# A nanobody against a plastocyanin-like domain, substitution by substitution

We began with a nanobody that sat against its target, a plastocyanin-like domain-containing protein from the Terrabacteria group, mainly through its CDR2 and CDR3 loops. Every structure and outcome here was computed rather than measured, so the effects on binding are at best informed guesses.

Target sequence: MAITLTGGMAEYDWGIDGRRFDMNQPLDGAHEIREGERVRFTITNDTEMWHPFHLHGHTYQHEGGGPRKDTSIILPKQALTVDFDADNPGLWVAHCHNIYHAETGMTTVIGYRA

Starting nanobody: AVQLQASGGGFVQPGGSLRLSCAASGFTDDDYIMGWFRQAPGKEREFVSAIYIRYGDTYYADSVKGRFTISRDNSKNTVYLQMNSLRAEDTATYYCAATDIGYDFSRDDVEYWGQGTQVTVSS

This is the structural model for those sequences.
Amino acid sequence: MAITLTGGMAEYDWGIDGRRFDMNQPLDGAHEIREGERVRFTITNDTEMWHPFHLHGHTYQHEGGGPRKDTSIILPKQALTVDFDADNPGLWVAHCHNIYHAETGMTTVIGYRA
Amino acid sequence: AVQLQASGGGFVQPGGSLRLSCAASGFTDDDYIMGWFRQAPGKEREFVSAIYIRYGDTYYADSVKGRFTISRDNSKNTVYLQMNSLRAEDTATYYCAATDIGYDFSRDDVEYWGQGTQVTVSS
Repeated sequence: MAITLTGGMAEYDWGIDGRRFDMNQPLDGAHEIREGERVRFTITNDTEMWHPFHLHGHTYQHEGGGPRKDTSIILPKQALTVDFDADNPGLWVAHCHNIYHAETGMTTVIGYRA
Repeated sequence: AVQLQASGGGFVQPGGSLRLSCAASGFTDDDYIMGWFRQAPGKEREFVSAIYIRYGDTYYADSVKGRFTISRDNSKNTVYLQMNSLRAEDTATYYCAATDIGYDFSRDDVEYWGQGTQVTVSS
């Protein structure tokens, strides 16, 4: 599952996959997963700024193993691949941990599909 | 209030080593970034290295990769910068910096700066 962090300082249009999160339509562009799966996110930072990627409700491992964590900084124009277990059904969010970027639109819903 | 106390600068010959330390106080959790910037005369302050205190992930500018190592001792709220294979171009004032994970770790947006410590690499 691919997630691209998008936006810039000039237009201040922080988003995911070129889309700004809309609190009035929170399921638009939602990322769906299924209980019991091991989920892989490939997160690409297509911006000129550091973005700490933060996932709610789960902890992931970086590709190649290591300790579980819920927040990882992705440097400009870099990518990060992570894996987590879909073992906590609900509606969750993933977002840049910078509050201004998240509130501007760099947020997505992570939802469990039946 | 958050305070940063840097130390360990000095004079060293090319190829030598120095270790910088930065002790932090006033943070209420471990969800922050600490690291180092440096500024040579007539130049802008530039990123050197950073560490995410909670998870220990480390980051380096390309110019110091393989020569500098950032580390932490969370029991002392202290980060270290081990600088090996020093070159004349590493001569600068080094500034410890810290910011909550929710802010940008950049020279314009870092929340807290320590006092500079001088590193001089000269024969």

Numbering runs sequentially along each chain, with no antibody scheme. The binder's Phe47, Ala50, Tyr59 and Phe105 gathered around target Trp50, while its Ile33, Tyr52, Tyr59 and Ile101 covered target Ile73. In CDR2, Tyr55 hydrogen-bonded to target Asp70 and Asp57 formed a salt bridge with target Lys69. In CDR3, Gly102 and Asp104 hydrogen-bonded to target Asn98.

In each round, a script made substitutions in the best design so far, which we will call the baseline.

## Round 1: Tyr55Asn, Tyr59Phe, Gly102Phe

The calculation strongly disfavored Tyr55Asn, Tyr59Phe and Gly102Phe together. The variant could not be placed reliably, so we can reason only from the old contacts. Tyr55 had lain against target Lys69 and Thr71 while bonding to Asp70, a reach that asparagine probably could not match. Tyr59 gave up its hydroxyl beside target Trp50, Ile73 and Leu75, and a bulky ring replaced the flexible glycine.

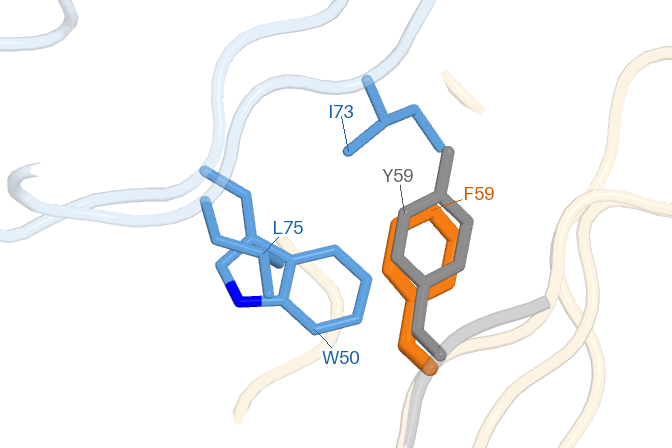
Tyr59Phe beside target Trp50, Ile73 and Leu75, with the old side chain gray, the new one orange and target residues blue. In every panel, a dashed line is a polar contact in that particular model; some don't hold up in repeat predictions, and the text doesn't count them.

## Round 2: Ile101Pro, Gly102Tyr

Ile101Pro with Gly102Tyr was also heavily disfavored, and yielded no trustworthy placement. Ile101 had nestled against target Pro52, Ile73 and His97, next to the bond from the Gly102 backbone to target Asn98. Adding proline and removing glycine both restrict a backbone, so the loop may have lost the shape these contacts required.

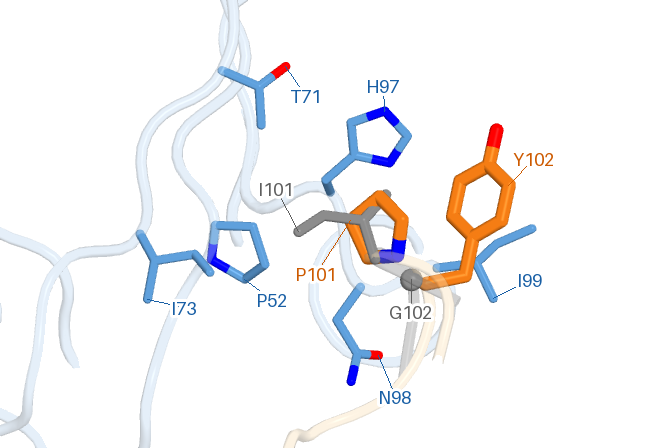
Ile101Pro and Gly102Tyr near target Pro52, Ile73, His97 and Asn98.

## Round 3: Tyr52Ser, Phe105Trp

The pair Tyr52Ser and Phe105Trp was disfavored, with its position on the target left uncertain. Serine would probably cover little of target Thr71 and Ile73, where the Tyr52 ring had rested. Tryptophan may also have been too large for the place Phe105 held against target Trp50.

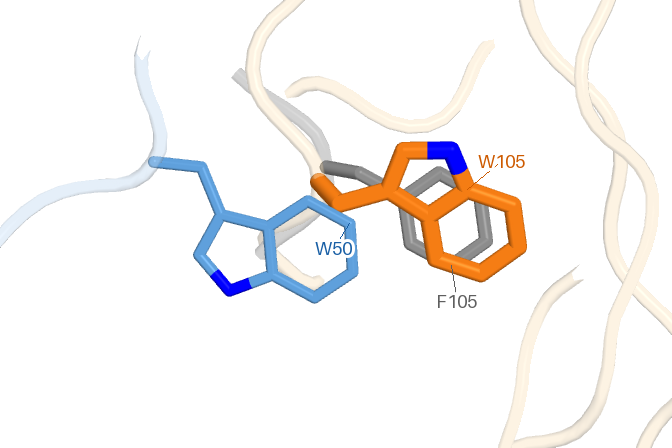
Phe105Trp next to target Trp50.

## Round 4: Tyr52Phe, Asp57Phe

Tyr52Phe and Asp57Phe were disfavored by a wide margin, and no dependable complex emerged. The first kept the ring that had met target Thr71 and Ile73, while the second removed the charge that had paired with target Lys69. The salt bridge is the more natural suspect, though the missing hydroxyl may have mattered too.

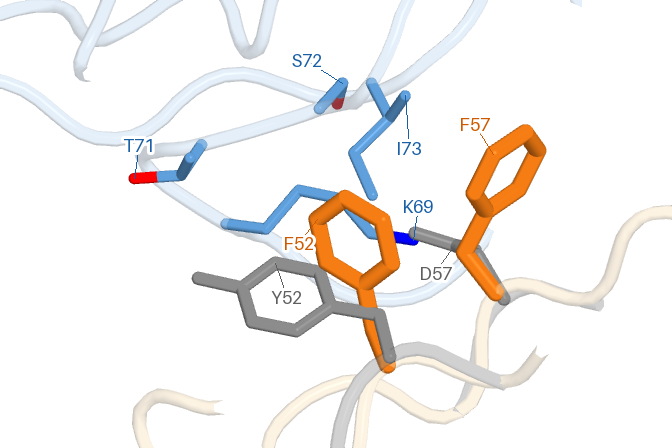
Tyr52Phe and Asp57Phe, laid onto the earlier design's pose, near target Lys69, Thr71 and Ile73.

## Round 5: Ile101Val, Gly102Ser, Asp104Phe

Next came Ile101Val, Gly102Ser and Asp104Phe, which the calculation disfavored. The new contacts could not be read with confidence. Asp104 had touched target Met49 and hydrogen-bonded to Asn98, and a phenylalanine side chain cannot make such a bond. Valine also offered one carbon fewer to the patch around target Pro52 and Ile73.

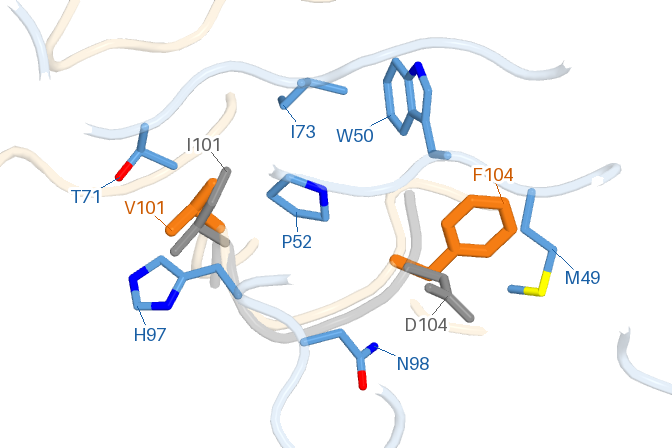
Ile101Val and Asp104Phe with target Met49, Pro52, Ile73 and Asn98.

## Round 6: Asp57Asn, Tyr103Leu

With Asp57Asn and Tyr103Leu, the design was strongly disfavored and had no reliable placement. Tyr103 had only grazed target Asn98, whereas Asp57 had held the salt bridge to target Lys69. Asparagine keeps the shape of aspartate without its charge, so this again suggested that the charge mattered, although position 57 never changed alone. The starting design remained the baseline.

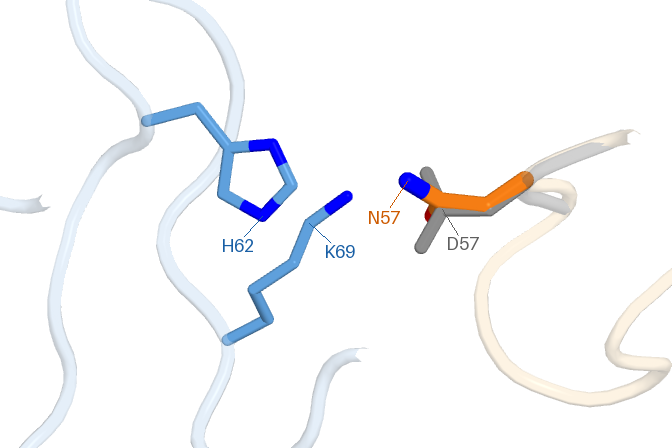
Asp57Asn, laid onto the earlier design's pose, with target His62 and Lys69.

## Round 7: Gly102Arg, Asp109Tyr

Gly102Arg and Asp109Tyr were favored, and both entered the baseline. Position 102 traded its backbone bond to target Asn98 for a main-chain hydrogen bond with the backbone of target Ile99. Its neighbor Tyr103 now lay against Ile99 and Tyr100 in a helical stretch of the target. Tyr109 merely brushed target Met9, where aspartate had made no lasting contact, so the gain plausibly came from the fit against that helix.

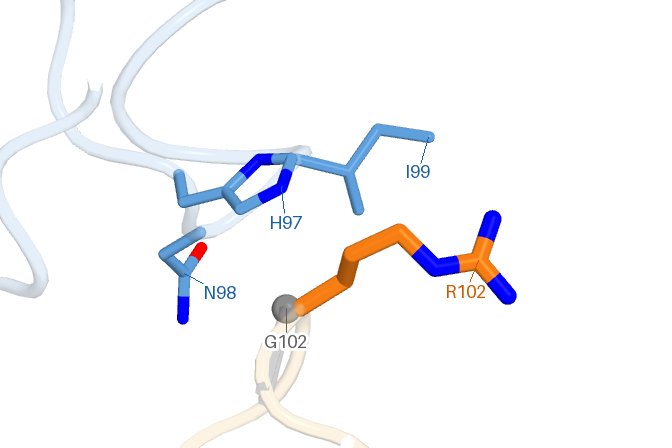
Gly102Arg beside target His97, Asn98 and Ile99.

## Round 8: Asp29Ser, Tyr109Asp

The calculation was essentially indifferent to Asp29Ser with Tyr109Asp, and the baseline stood. Position 29 engaged the target in neither form, and restoring Asp109 removed only the faint touch on target Met9. That points to Arg102 as the useful half of the previous round.

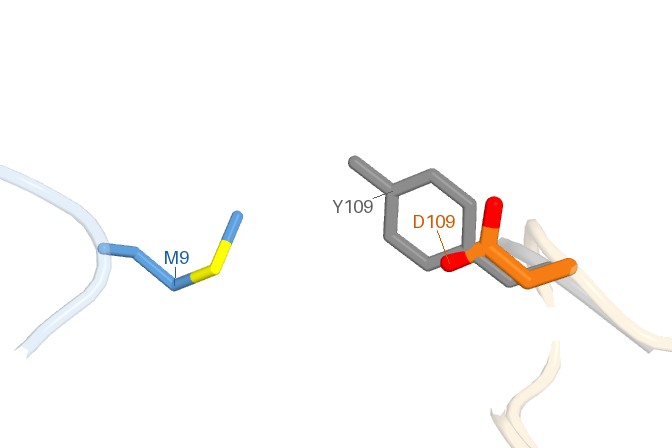
Tyr109Asp with target Met9.

## Round 9: Arg102Tyr, Tyr109Asn

Arg102Tyr and Tyr109Asn came out disfavored. Tyr102 leaned on target His97 but lacked the backbone bond to Ile99, and Asn109 made no stable contact. On either side of the new ring, Ile101 lost target His97 and Tyr103 lost target Ile99. The ring seems to have found its own contact at its neighbors' expense.

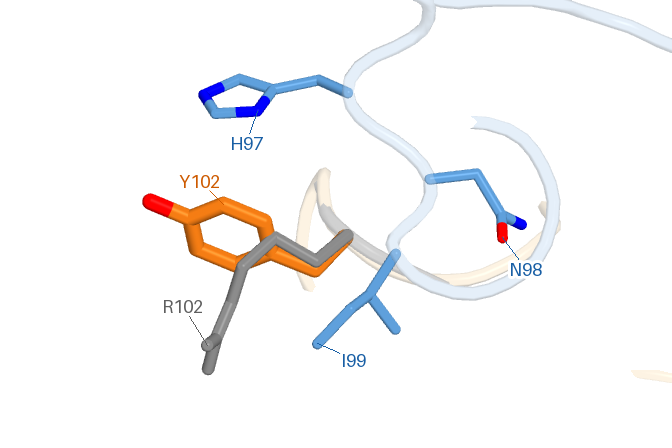
Arg102Tyr beside target His97, Asn98 and Ile99.

## Round 10: Tyr55Ile, Tyr103Phe

The calculation disfavored Tyr55Ile combined with Tyr103Phe. Ile55 still met target Lys69, but lost Thr71 and both hydrogen bonds to Asp70. Phe103 kept target Tyr100 and let go of Ile99. A new salt bridge from binder Arg54 to target Asp70 apparently could not repay those losses.

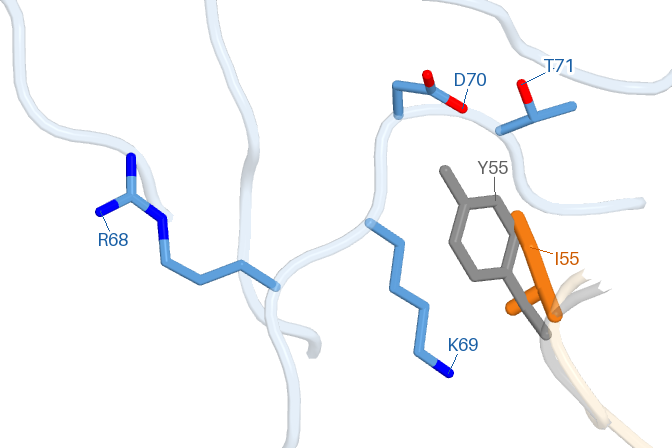
Tyr55Ile near target Arg68, Lys69, Asp70 and Thr71.

## Round 11: Tyr103Lys, Asp104Pro, Tyr109Val

Together, Tyr103Lys, Asp104Pro and Tyr109Val were disfavored. Lys103 left target Ile99 and Tyr100, Pro104 only skimmed target Asn98 where aspartate had bonded, and Val109 lost the touch on target Met9. Ile101 also parted from target His97, and Arg102 lost its backbone bond, suggesting that this whole stretch of CDR3 had loosened.

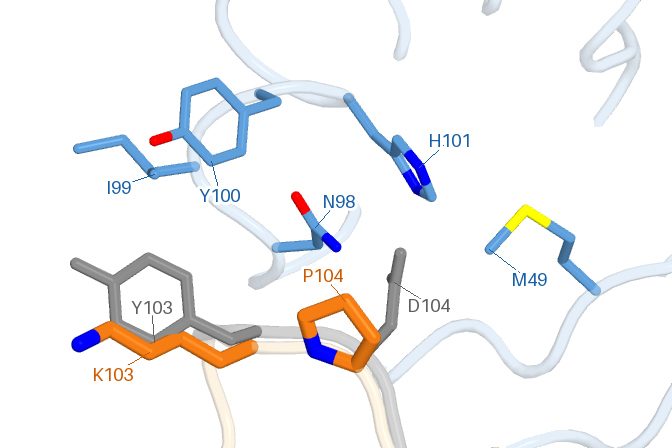
Tyr103Lys and Asp104Pro near target Met49, Asn98, Ile99 and Tyr100.

## Round 12: Thr99Gly, Ser106Thr, Glu111Gln

The calculation favored Thr99Gly, Ser106Thr and Glu111Gln, and all three were carried forward. None of these CDR3 positions held a lasting contact with the target before or after, so the contacts do not explain the gain. An effect on loop shape is possible, but we cannot assign it to one substitution.

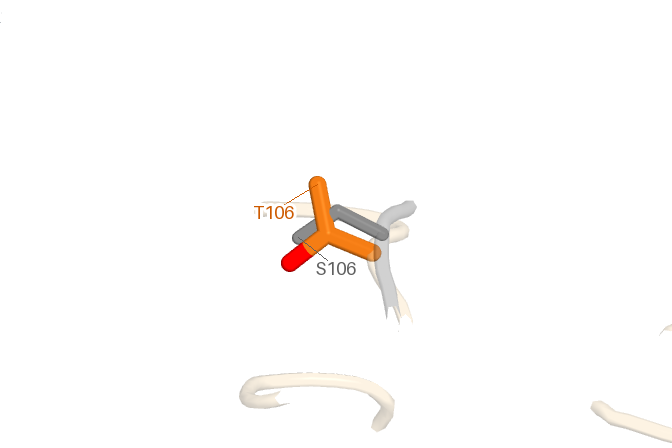
Ser106Thr, with no target residue close enough to draw.

## Round 13: Ile33Val, Arg102Met

Ile33Val with Arg102Met was neither favored nor disfavored, so the baseline stayed. Val33 kept target Trp50 but lost Ile73, and binder Tyr59 slipped off Trp50. Met102 preserved the backbone bond and rested on target Ile99 in place of His97. A positive charge at 102 thus appeared dispensable, although a gain at one site could have masked a loss at the other.

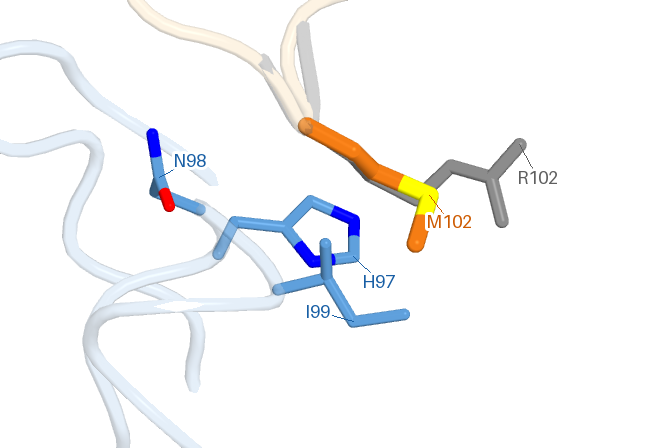
Arg102Met beside target His97, Asn98 and Ile99.

## Round 14: Ile33Phe, Tyr59Phe, Ile101Thr

Ile33Phe, Tyr59Phe and Ile101Thr were sharply disfavored, leaving no credible arrangement to inspect. All three original residues had touched target Ile73, and the first two had also met Trp50. Extra bulk at 33, a missing hydroxyl at 59 or new polarity at 101 could each have upset this largely hydrophobic center.

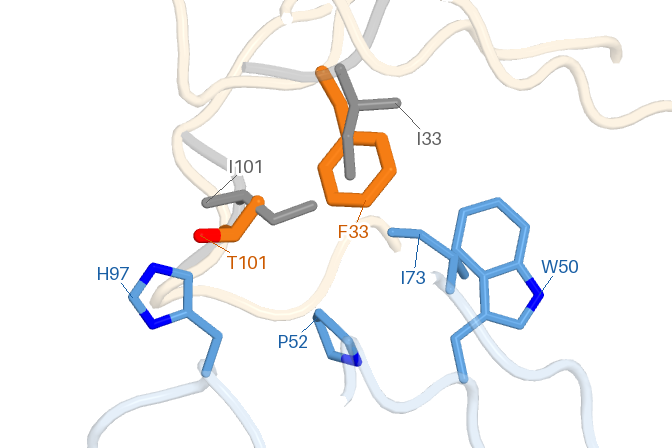
Ile101Thr and Ile33Phe with target Trp50, Pro52, Ile73 and His97.

## Round 15: Arg102Gly, Tyr109Asp

Arg102Gly and Tyr109Asp, which restored two starting residues, were disfavored. Position 109 had no persistent contact either way. Gly102 kept the backbone bond to target Ile99, but the contact with His97 disappeared, and binder Tyr103 came off Ile99. Read alongside round 8, this suggests that the side chain at 102 contributed something beyond that bond.

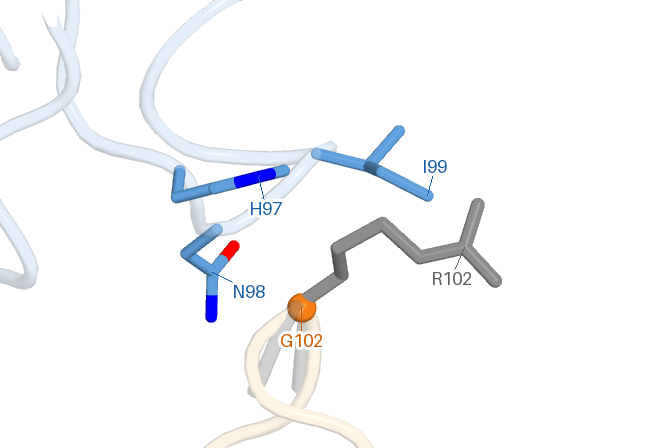
Arg102Gly beside target His97, Asn98 and Ile99.

## Round 16: Met34Ile, Arg107Pro

Met34Ile and Arg107Pro were favored and joined the baseline. Neither site, in CDR1 and CDR3 respectively, engaged the target consistently before or after, so the contacts offer no explanation. A branched side chain or a rigid proline might have steadied the loops, but that is conjecture.

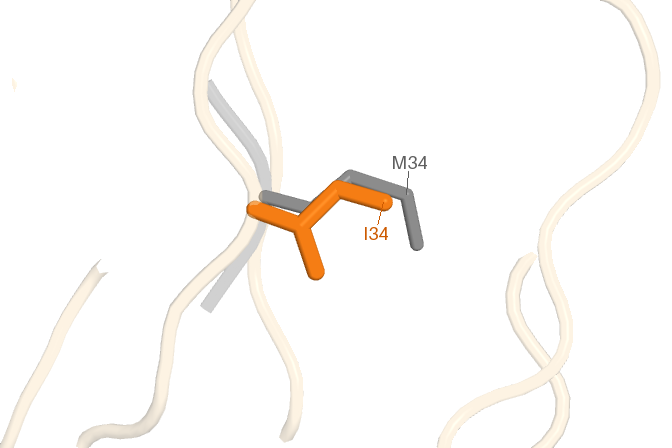
Met34Ile, with no target residue close enough to draw.

## The substitutions carried forward

The best design combined Met34Ile, Thr99Gly, Gly102Arg, Ser106Thr, Arg107Pro, Asp109Tyr and Glu111Gln. The calculation strongly favored it over the start, with moderate confidence in its predicted interface. Of the substituted residues, only Arg102 held a steady contact with the target.

Final nanobody: AVQLQASGGGFVQPGGSLRLSCAASGFTDDDYIIGWFRQAPGKEREFVSAIYIRYGDTYYADSVKGRFTISRDNSKNTVYLQMNSLRAEDTATYYCAAGDIRYDFTPDYVQYWGQGTQVTVSS

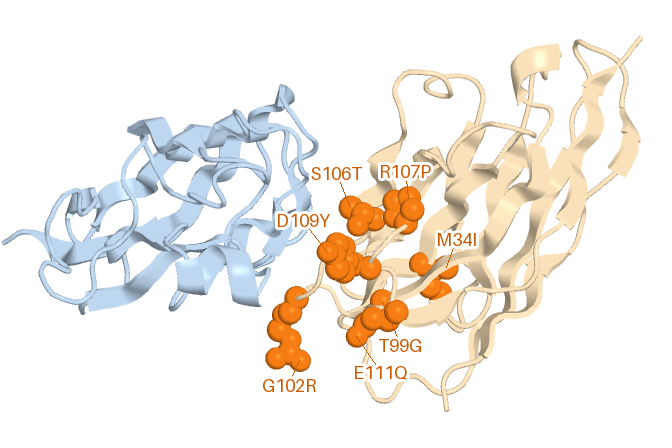
The whole final complex, with the target pale blue, the binder pale orange and the side chains that differ from the start as orange spheres.

## What this target wants from a binder

The predictions favored keeping a hydrophobic cover over target Trp50 and Ile73, supplied by binder Ile33, Phe47, Ala50, Tyr59, Ile101 and Phe105. Beside it, they favored retaining Tyr52 on target Thr71, the ring and hydroxyl of Tyr55 at target Lys69 and Asp70, and a negative charge at 57 facing Lys69.

In CDR3, they favored a long, flexible side chain at 102, arginine or perhaps methionine, with its backbone bonded to target Ile99. With it went Tyr103 spanning target Ile99 and Tyr100, and Asp104 bonded to target Asn98. Every variant seen to lose the contact between position 103 and Ile99 was disfavored.

Because substitutions always came in groups, the warnings are tentative. The predictions went against combinations that neutralized Asp57, shrank Tyr52 or Tyr55, replaced Ile101, Tyr103 or Asp104, or put an aromatic ring at 102. They favored preserving those contacts while leaving room for change at loop positions that do not touch the target.